Interviewer: What is the target?

Designer: A PPOX-class enzyme from Actinomycetes, probably F420-dependent. The sequence may be only one domain of it.
Target sequence: MSAPPSRVEAFLSGPQPATLTTLRPDGSPHVVPVRFTWDGPAGRARVLTRAPSRKARNLTFRQGGRAALCQAEGFRWVTLEGVATVSADPERVAEAARRYTERYGSPPPDPLDRVVIEIAVDRVMNLNL

Interviewer: And the binder at the outset?

Designer: A 63-residue minibinder.
Starting design: MSKKIIEIFFYDEDEYVVQLYEKKENGEVKTLLQLSFESYEDALKVFNILVKKFPDAEVKKLA

Structure prediction before any mutation:
């Protein structure tokens, strides 16, 4: 995937949270606020969570589950969509924690069951940036 | 020189987090206290105690 325009990259670099949408096994939407990070060169978004959380389980019950992140500030917004995986790998979790701290200026929670949702973004939508 | 920050935020379903951390001039972040609560009301009580105990700390309320 090619990199998004620079205005999109700038918007996503700010410390705003987003909503994460995943689908429950019955197809109904699960939407919650999350903090996330955007890795433009890799085309990847990351969300730290706990392994038993609804959002993580929504992405592990079936391979190839999709997720969407929407960061909105009034009428300015970006939506990132793609195929998501969940990983407990210590190096992937540590990278997500470092990026989280850089973006938000605060350390992420460090629970024993911490995992990272990695979204391979294949669709970007935006307006008013 | 370092700066203390007190933060309250939603982390996960039924989990509200209160953090006290220290940010150094070189960008290093050291967690001094991190507590999780199922209720916002309990988290807010602890958050308010920390704000009173550390009057010079920066206060953040985030999503």
């Amino acid at each position: 995937m090619s990199a998004p325009p620079s205005r999109v990259e700038a918007f996503l670099s700010g410390p705003q949270p987003a909503t994460l949408t995943t689908l429950r096994p019955d197809g109904s939407p699960h939407v919650v606020p999350v903090r996330f990070t955007w890795d433009g060169p890799a085309g990847r978004a990351r969300v730290l969570t706990r392994a038993p959380s609804r959002k993580a389980r929504n992405l592990t019950f079936r391979q190839g589950g999709r997720a969407a992140l929407c960061q909105a500030e009034g009428f300015r917004w970006v939506t990132l969509e793609g195929v998501a995986t969940v990983s407990a790998d210590p190096e992937r979790v540590a990278e997500a924690a470092r990026r989280y701290t850089e973006r938000y200026g605060s350390p992420p929670p460090d629970p024993l069951d911490r995992v990272v949702i990695e979204i391979a973004v294949d669709r970007v939508m935006n307006l008013n940036l | 020189m370092s700066k203390k920050i007190i933060e309250i935020f939603f982390y996960d379903e039924d989990e509200y987090v209160v953090q006290l951390y220290e940010k150094k001039e070189n960008g290093e972040v050291k967690t001094l206290l991190q507590l999780s609560f199922e209720s916002y009301e309990d988290a807010l009580k602890v958050f308010n105690i920390l704000v009173k105990k550390f009057p010079d700390a920066e206060v953040k309320k985030l999503a």

Interviewer: What does the site look like?

Designer: It has two characters. One is basic: R24, R35, R50, R54, K55 and R114, with H30 nearby. The other is a proline-rich loop, G105 to P111, beside Y100, T101 and Y104. V32, P33 and L48 add nonpolar surface. Every pose and every binding verdict here is computed by structure prediction; none has been measured.

Interviewer: Start with D12R/T31L/S36K. D12, on the binder's first strand, hydrogen-bonds target T49 and forms a salt bridge with K55. On strand 3, T31 grazes P107 and S36 has no steady contact. If we swap in this variant, is the binder predicted to hold the target any differently?

Designer: Yes, it is predicted to lose hold. No dependable pose emerges, so new contacts can't be read. R12 would bring positive charge towards K55, a likely problem, though three substitutions came together. The working design stays as it was.

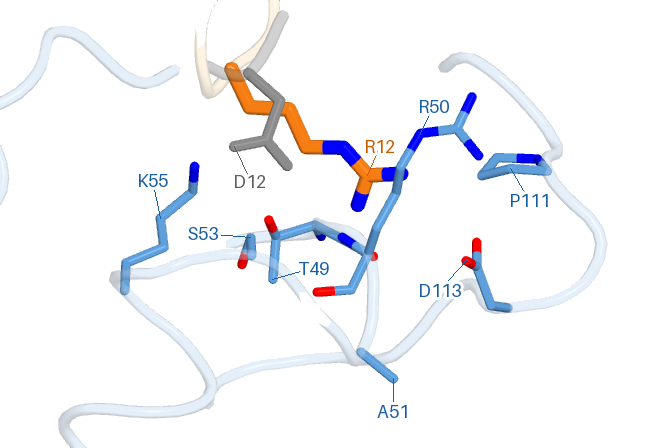
D12R laid onto the earlier design's pose, with the old side chain gray, the new one orange and target residues, including T49, R50 and K55, blue. Dashes in these pictures mark polar contacts in a single prediction; a bond that most other predictions lack is treated as absent in the text.

Interviewer: Next, D12E/Q19R/K23R. D12 has the contacts you just heard. On strand 2, Q19 hydrogen-bonds the backbone of P107 and K23 brushes G105. Is this variant predicted to enhance binding?

Designer: No, the prediction is reduced binding, again without a trustworthy pose. E12 keeps the negative charge but is longer, so size may matter there. Q19R or K23R could equally be responsible. Nothing is carried forward.

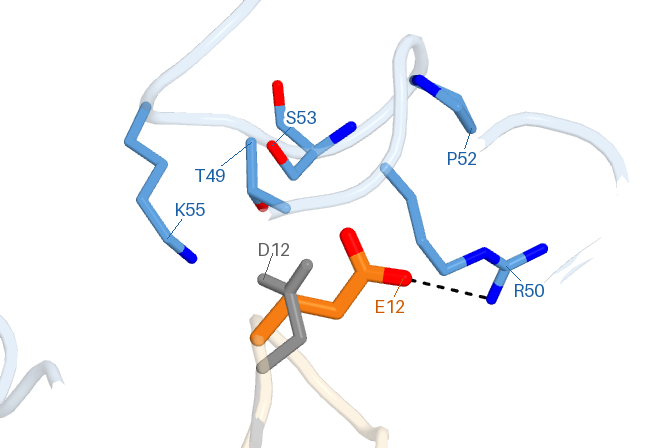
D12E beside target residues T49, R50, S53 and K55.

Interviewer: Then F10Q/D12E/Q19W. F10, on strand 1, packs against P33; D12 and Q19 are as before. Does the variant reduce how well the binder is expected to hold the target?

Designer: Yes, the expected hold is reduced, and the new side chains can't be placed reliably. Q10 would put a polar group where a nonpolar ring met P33, which may contribute. The working design is unchanged.

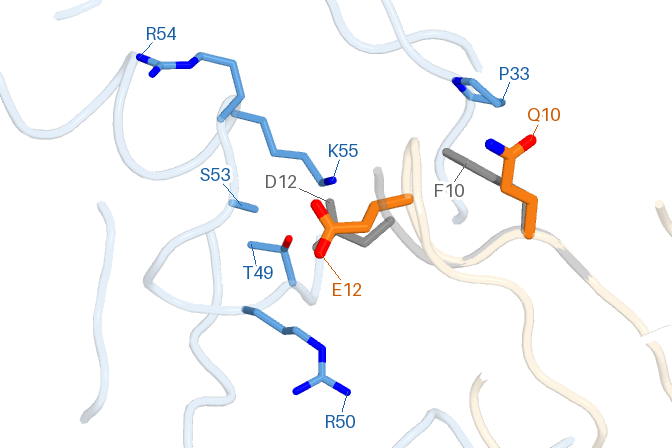
D12E and F10Q laid onto the earlier design's pose, near P33, T49 and K55.

Interviewer: Consider Y21R/V29R. Y21, on strand 2, packs on G105, S106 and P107 and hydrogen-bonds the backbone of G105. V29, on strand 3, packs on P107. Is predicted binding gained or reduced?

Designer: Reduced, and the model can't settle the interface. Two arginines would replace largely nonpolar surface with charge beside P107, a plausible cause. Both substitutions are dropped.

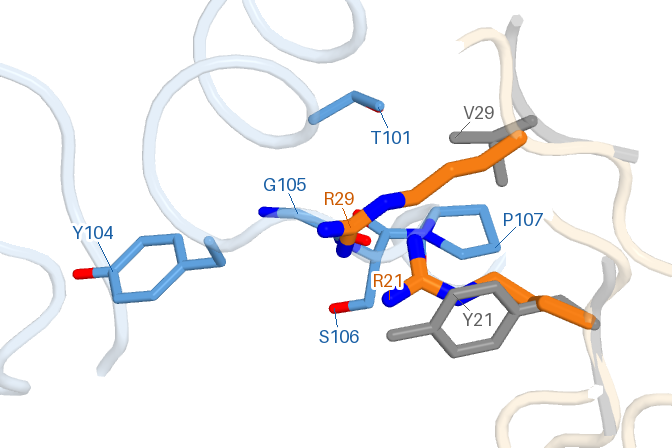
Y21R and V29R laid onto the earlier design's pose, near T101, Y104, G105, S106 and P107.

Interviewer: Now Y21F alone, at that same tyrosine. Is it a predicted upgrade over the working design?

Designer: Yes, a predicted upgrade, and F21 is carried forward. The ring still packs on G105, S106 and P107, but the hydrogen bond goes. Elsewhere, V17 loses P109, Q34 its hydrogen bond to the D110 backbone, and L62 its packing on R35. The contact list shrinks, so it doesn't explain the gain; perhaps a less polar ring simply suits this loop.

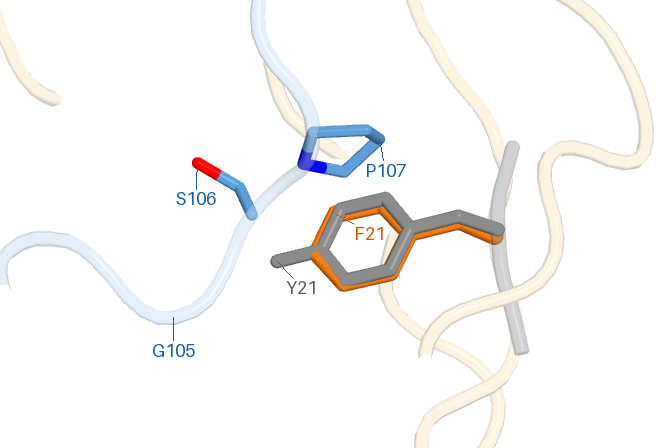
Y21F against target residues G105, S106 and P107.

Interviewer: D12Y/K23H returns to position 12. D12 now hydrogen-bonds T49 and the backbone of R50, and keeps its salt bridge with K55. K23 still only brushes G105. If we swap this in, should the binder hold on any differently?

Designer: Yes, it is predicted to lose hold, by a large margin, with no reliable pose. Y12 has no negative charge to offer K55, which may be the trouble, though K23H came with it. The working design keeps D12 and K23.

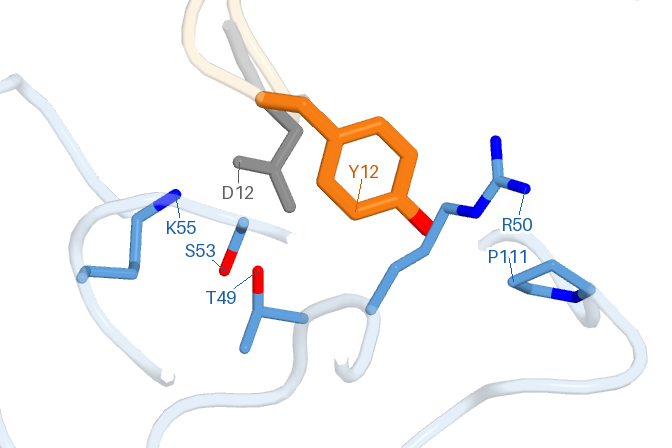
D12Y beside target residues T49, R50, S53, K55 and P111.

Interviewer: Take F9T/E13R/Q19Y/L62F. F9, on strand 1, packs on R35 and P109. E13, in the loop after it, hydrogen-bonds H30 and packs on R54. Q19 hydrogen-bonds the P107 backbone and packs on that proline, while L62, near the chain's end, skims R35. Does the variant enhance predicted binding?

Designer: No, it reduces predicted binding sharply, and the modelled contacts are too uncertain to use. R13 would bring a like charge towards R54, one possible reason among four substitutions. None is kept.

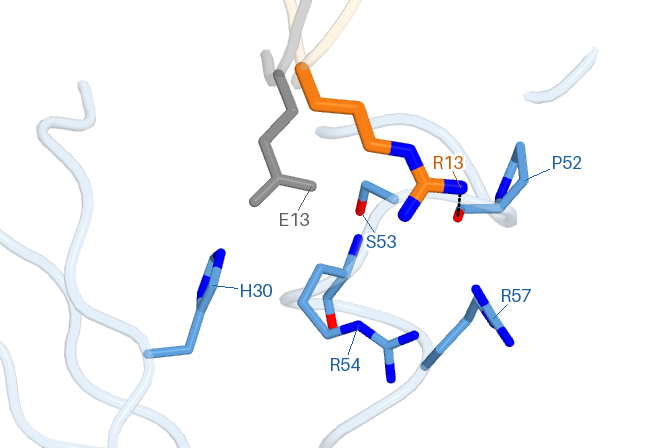
E13R beside target residues H30, S53, R54 and R57.

Interviewer: What about E7Q/K23L? E7, on strand 1, forms a salt bridge with R35 and hydrogen-bonds S106; K23 grazes G105. Is the binder's hold expected to suffer?

Designer: Yes, the expected hold is greatly reduced, with no clear pose. Q7 is neutral, so it can't form the salt bridge with R35; that probably hurts, but K23L isn't ruled out. The working design stands.

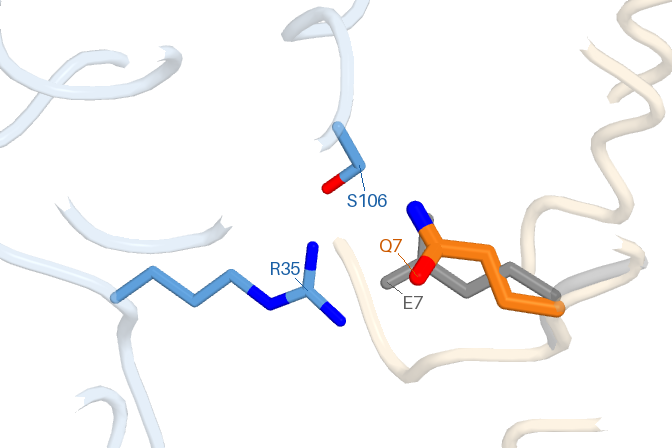
E7Q laid onto the earlier design's pose, near R35 and S106.

Interviewer: Now F9L/Y11W/V29L/Q34F. F9 packs on R35 and P109; Y11, also on strand 1, on L48 and P109. On strand 3, V29 packs on T101 and P107, and Q34 on P109. Is predicted binding gained or reduced?

Designer: Gained, and all four substitutions are carried forward. W11 packs on L48, T49, R50, P109 and P111, and its backbone hydrogen-bonds K55. L9 keeps its partner residues, L29 packs on S106 and P107, and F34 covers P109, D110 and P111. E7 loses its salt bridge with R35, yet L62 packs on R35 again and K60 hydrogen-bonds S106. Larger aromatic surface at 11 and 34 may help, but the shares can't be separated.

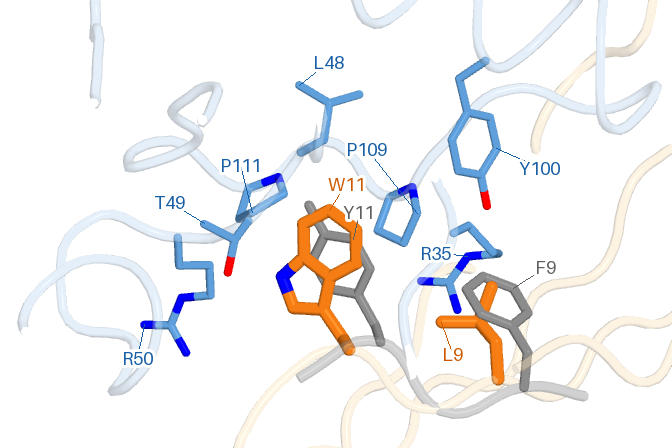
Y11W and F9L beside target residues R35, L48, T49, R50, P109 and P111.

Interviewer: W11L/F21Y/L29F/K60L revisits three of those positions. W11, F21 and L29 have the contacts you've described, F21 now touching just S106 and P107. K60, on strand 4, hydrogen-bonds S106 and the backbone of Y104. Is this a predicted upgrade?

Designer: No, a steep predicted downgrade, with no pose worth interpreting. L11 would be smaller than tryptophan and lack its aromatic ring, a reasonable suspect, but the four changes can't be told apart. The working design keeps W11, F21, L29 and K60.

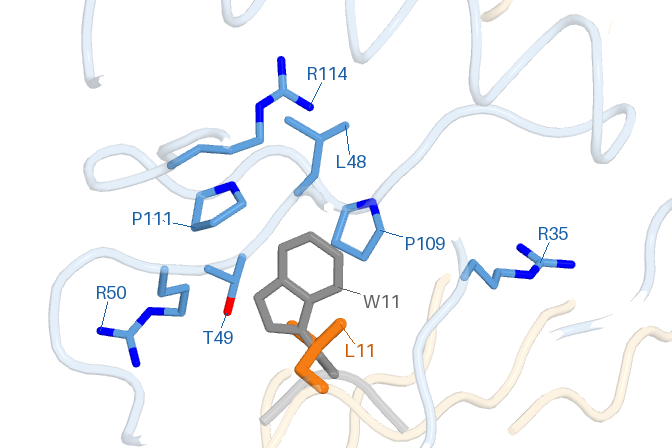
W11L beside target residues L48, T49, R50, P109, P111 and R114.

Interviewer: Then E7D/E13D/L62M/A63P. E7 hydrogen-bonds S106, E13 packs on R54, and L62 on R35. A63, the last residue, packs on P17 while its backbone hydrogen-bonds R35. Would the binder be predicted to hold on differently?

Designer: Not really; the prediction is about the same, so the working design stays. D7 forms a salt bridge with R35, D13 hydrogen-bonds H30, the backbone of M62 hydrogen-bonds R35, and P63 adds P33. Against that, the F10 backbone loses R35 and K60 loses S106. Both acids keep their charge, which may be why little changes.

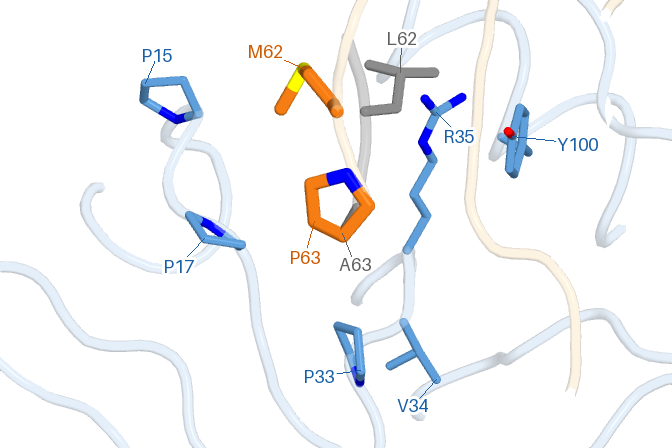
A63P and L62M beside target residues P17, P33 and R35.

Interviewer: D12A comes alone. D12 packs on S53 and keeps its salt bridge with K55. Does the variant enhance predicted binding?

Designer: No, it reduces predicted binding. A12 merely skims T49, S53 and K55, although E13 gains a hydrogen bond to the R54 backbone. With nothing else substituted, the loss belongs to this position, and the missing charge is the likely reason. D12 stays.

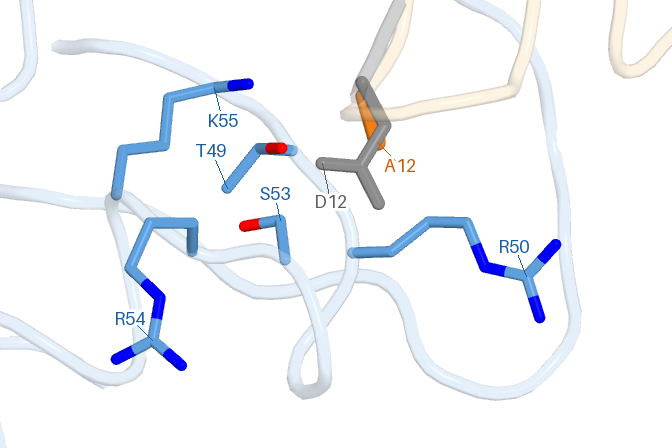
D12A beside target residues T49, S53, R54 and K55.

Interviewer: L9G/E15A/Q19R is next. L9 packs on R35 and P109, E15 on strand 2 forms a salt bridge with R50, and Q19 lightly touches P107, P108 and P109. Does the variant reduce the expected hold?

Designer: Yes, the expected hold drops a long way, and no contacts can be assigned with confidence. G9 has no side chain to pack, and A15 no charge for R50. Either could matter, so neither gets the blame alone. All three revert.

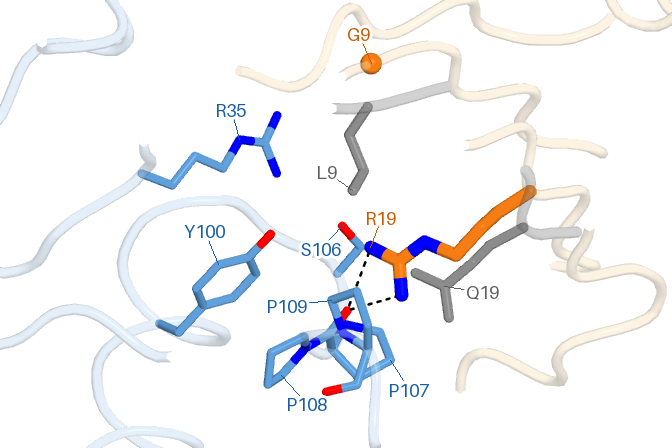
Q19R and L9G beside target residues R35, P107, P108 and P109.

Interviewer: And V17F/L62D? V17, on strand 2, packs on P109, and L62 packs on R35. Is predicted binding gained or reduced?

Designer: Gained, by a large margin, and both substitutions are carried forward. F17 still packs on P109, while D62 forms a salt bridge with R35. E7 regains its own salt bridge there, and D12 hydrogen-bonds H30 and the R54 backbone. L9 gives up R35, and E13 gives up R54. Acid beside arginine is a sensible pairing, but the gain can't be divided between the two changes.

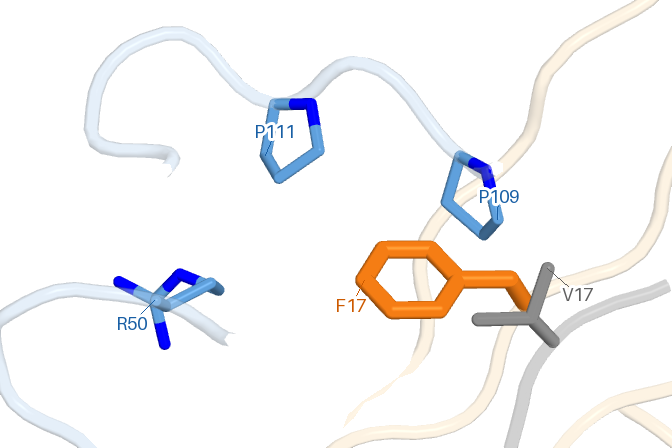
V17F beside target residues R50, P109 and P111.

Interviewer: E7P/E13L/F17V: E7 has its salt bridge with R35 and hydrogen bond to S106, E13 only grazes R24, H30 and R54, and F17 packs on P109. Is this a predicted upgrade?

Designer: No, it's a severe predicted downgrade, and the pose is unreliable. P7 has no acid to meet R35, which may well count, though the other two changes are tangled up with it. The working design is untouched.

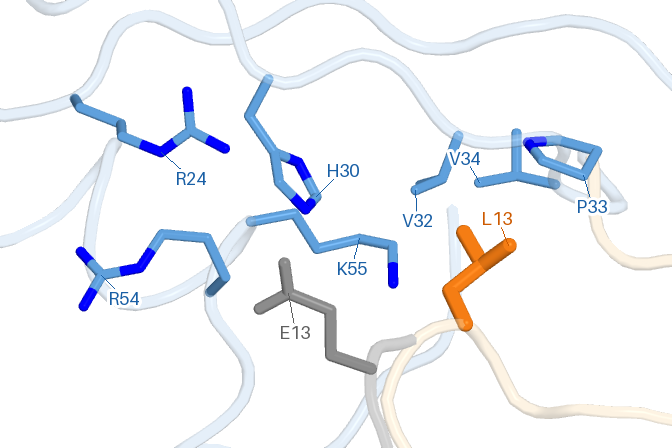
E13L laid onto the earlier design's pose, near R24, H30, V32 and R54.

Interviewer: Try F17W/L29F/F34E. F17 packs on P109, L29 on S106 and P107, and F34 on P109, D110 and P111. Would the binder be predicted to hold the target any differently?

Designer: Yes, it is predicted to hold on better, and all three are carried forward. W17 reaches P109 and P111; F29 packs on T101, G105, S106 and P107. E34 packs on P109 and hydrogen-bonds the D110 backbone, and L9 packs on R35 again. Larger rings at 17 and 29 probably cover the loop better, but the three arrived together.

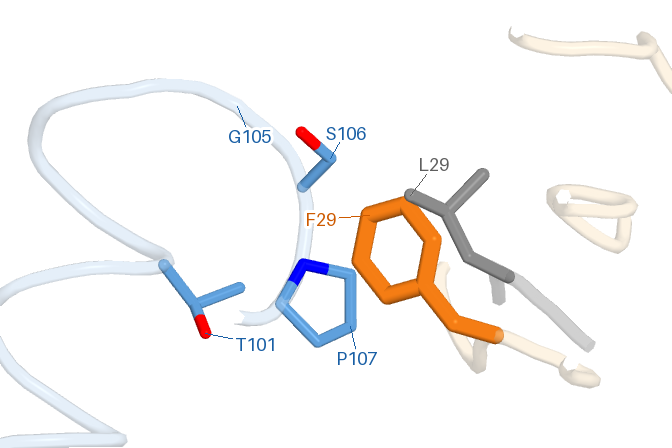
L29F beside target residues T101, G105, S106 and P107.

Interviewer: L9Y is a single substitution. L9 packs on R35 and P109. Does the variant enhance predicted binding?

Designer: No, it reduces predicted binding severely. Y9 still packs on both residues, and D12 even gains a hydrogen bond to T49. But F10 loses V32, and W11 loses R114 and its backbone hydrogen bond to K55. Tyrosine's extra bulk may disturb those neighbors, though the contacts don't fully explain so large a drop. L9 remains.

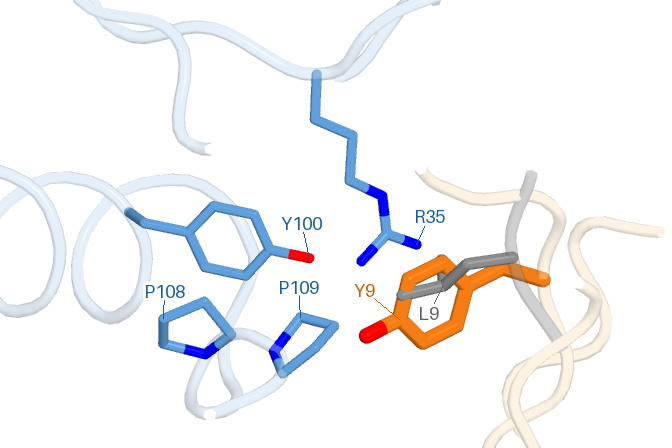
L9Y beside target residues R35, Y100, P108 and P109.

Interviewer: And E15N/E34N? E15 packs on R50 and forms a salt bridge with it; E34 packs on P109 and hydrogen-bonds the D110 backbone. Does the variant reduce the expected hold?

Designer: No, the expected hold is about the same. That is curious, because N15 and N34 touch their old partners only lightly, and D12 loses its salt bridge with K55. The contacts don't explain the steadiness. The working design keeps both glutamates.

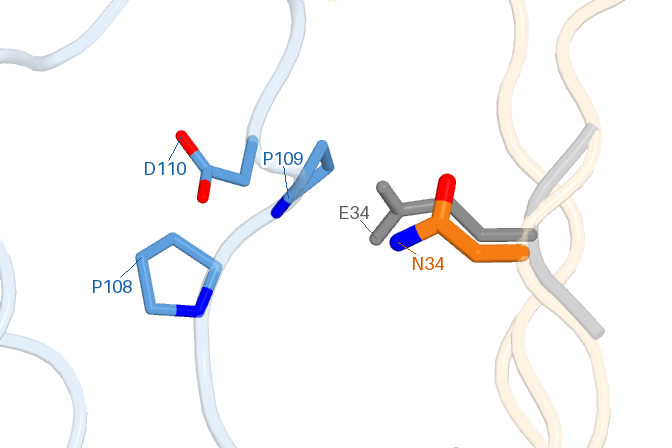
E34N beside target residues P108, P109 and D110.

Interviewer: Which design comes out best overall?

Designer: The one carrying F9L/Y11W/V17W/Y21F/V29F/Q34E/L62D, predicted to bind far better than the start.
Final design: MSKKIIEILFWDEDEYWVQLFEKKENGEFKTLLELSFESYEDALKVFNILVKKFPDAEVKKDA

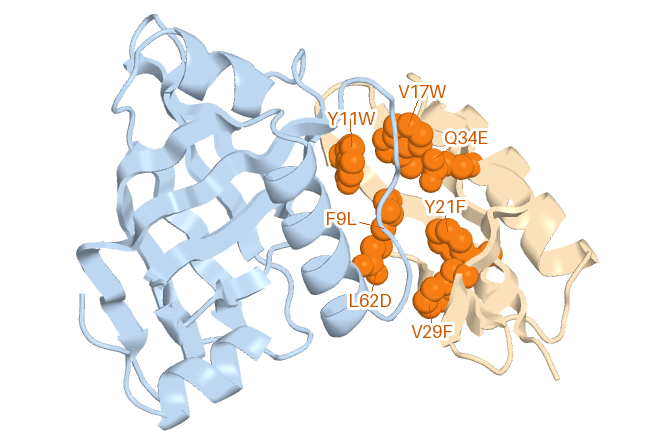
The whole final complex, target pale blue and binder pale orange, with the side chains that differ from the start shown as orange spheres.

Interviewer: So what does this target want from a binder?

Designer: The predictions favor broad nonpolar side chains against the proline loop: tryptophan at 11 and 17, phenylalanine at 21 and 29. Only Y21F was tested alone. Position 29 depends on its surroundings, since L29F appears in both a losing set and a winning one. Position 9 favors leucine, and the tyrosine there fails by itself.

Interviewer: And the basic side?

Designer: It favors acids. D12 faces K55, and no replacement tried there keeps up; alanine alone is enough to weaken the prediction. E7 and D62 both meet R35. Aspartate at 7 is tolerated in one combination, while glutamine and proline appear only in losing ones. E15 and E34 look more forgiving, because asparagine at both changes little.

Interviewer: What should a designer avoid?

Designer: Arginine at 12, 13, 19, 21 or 29: every variant carrying one is predicted to do worse, though always in company. Q19 and K60 are best kept, with the same caution, since their replacements appear only in losing sets. And don't judge by contact counts alone: Y21F loses contacts and improves, while L9Y keeps its own and fails.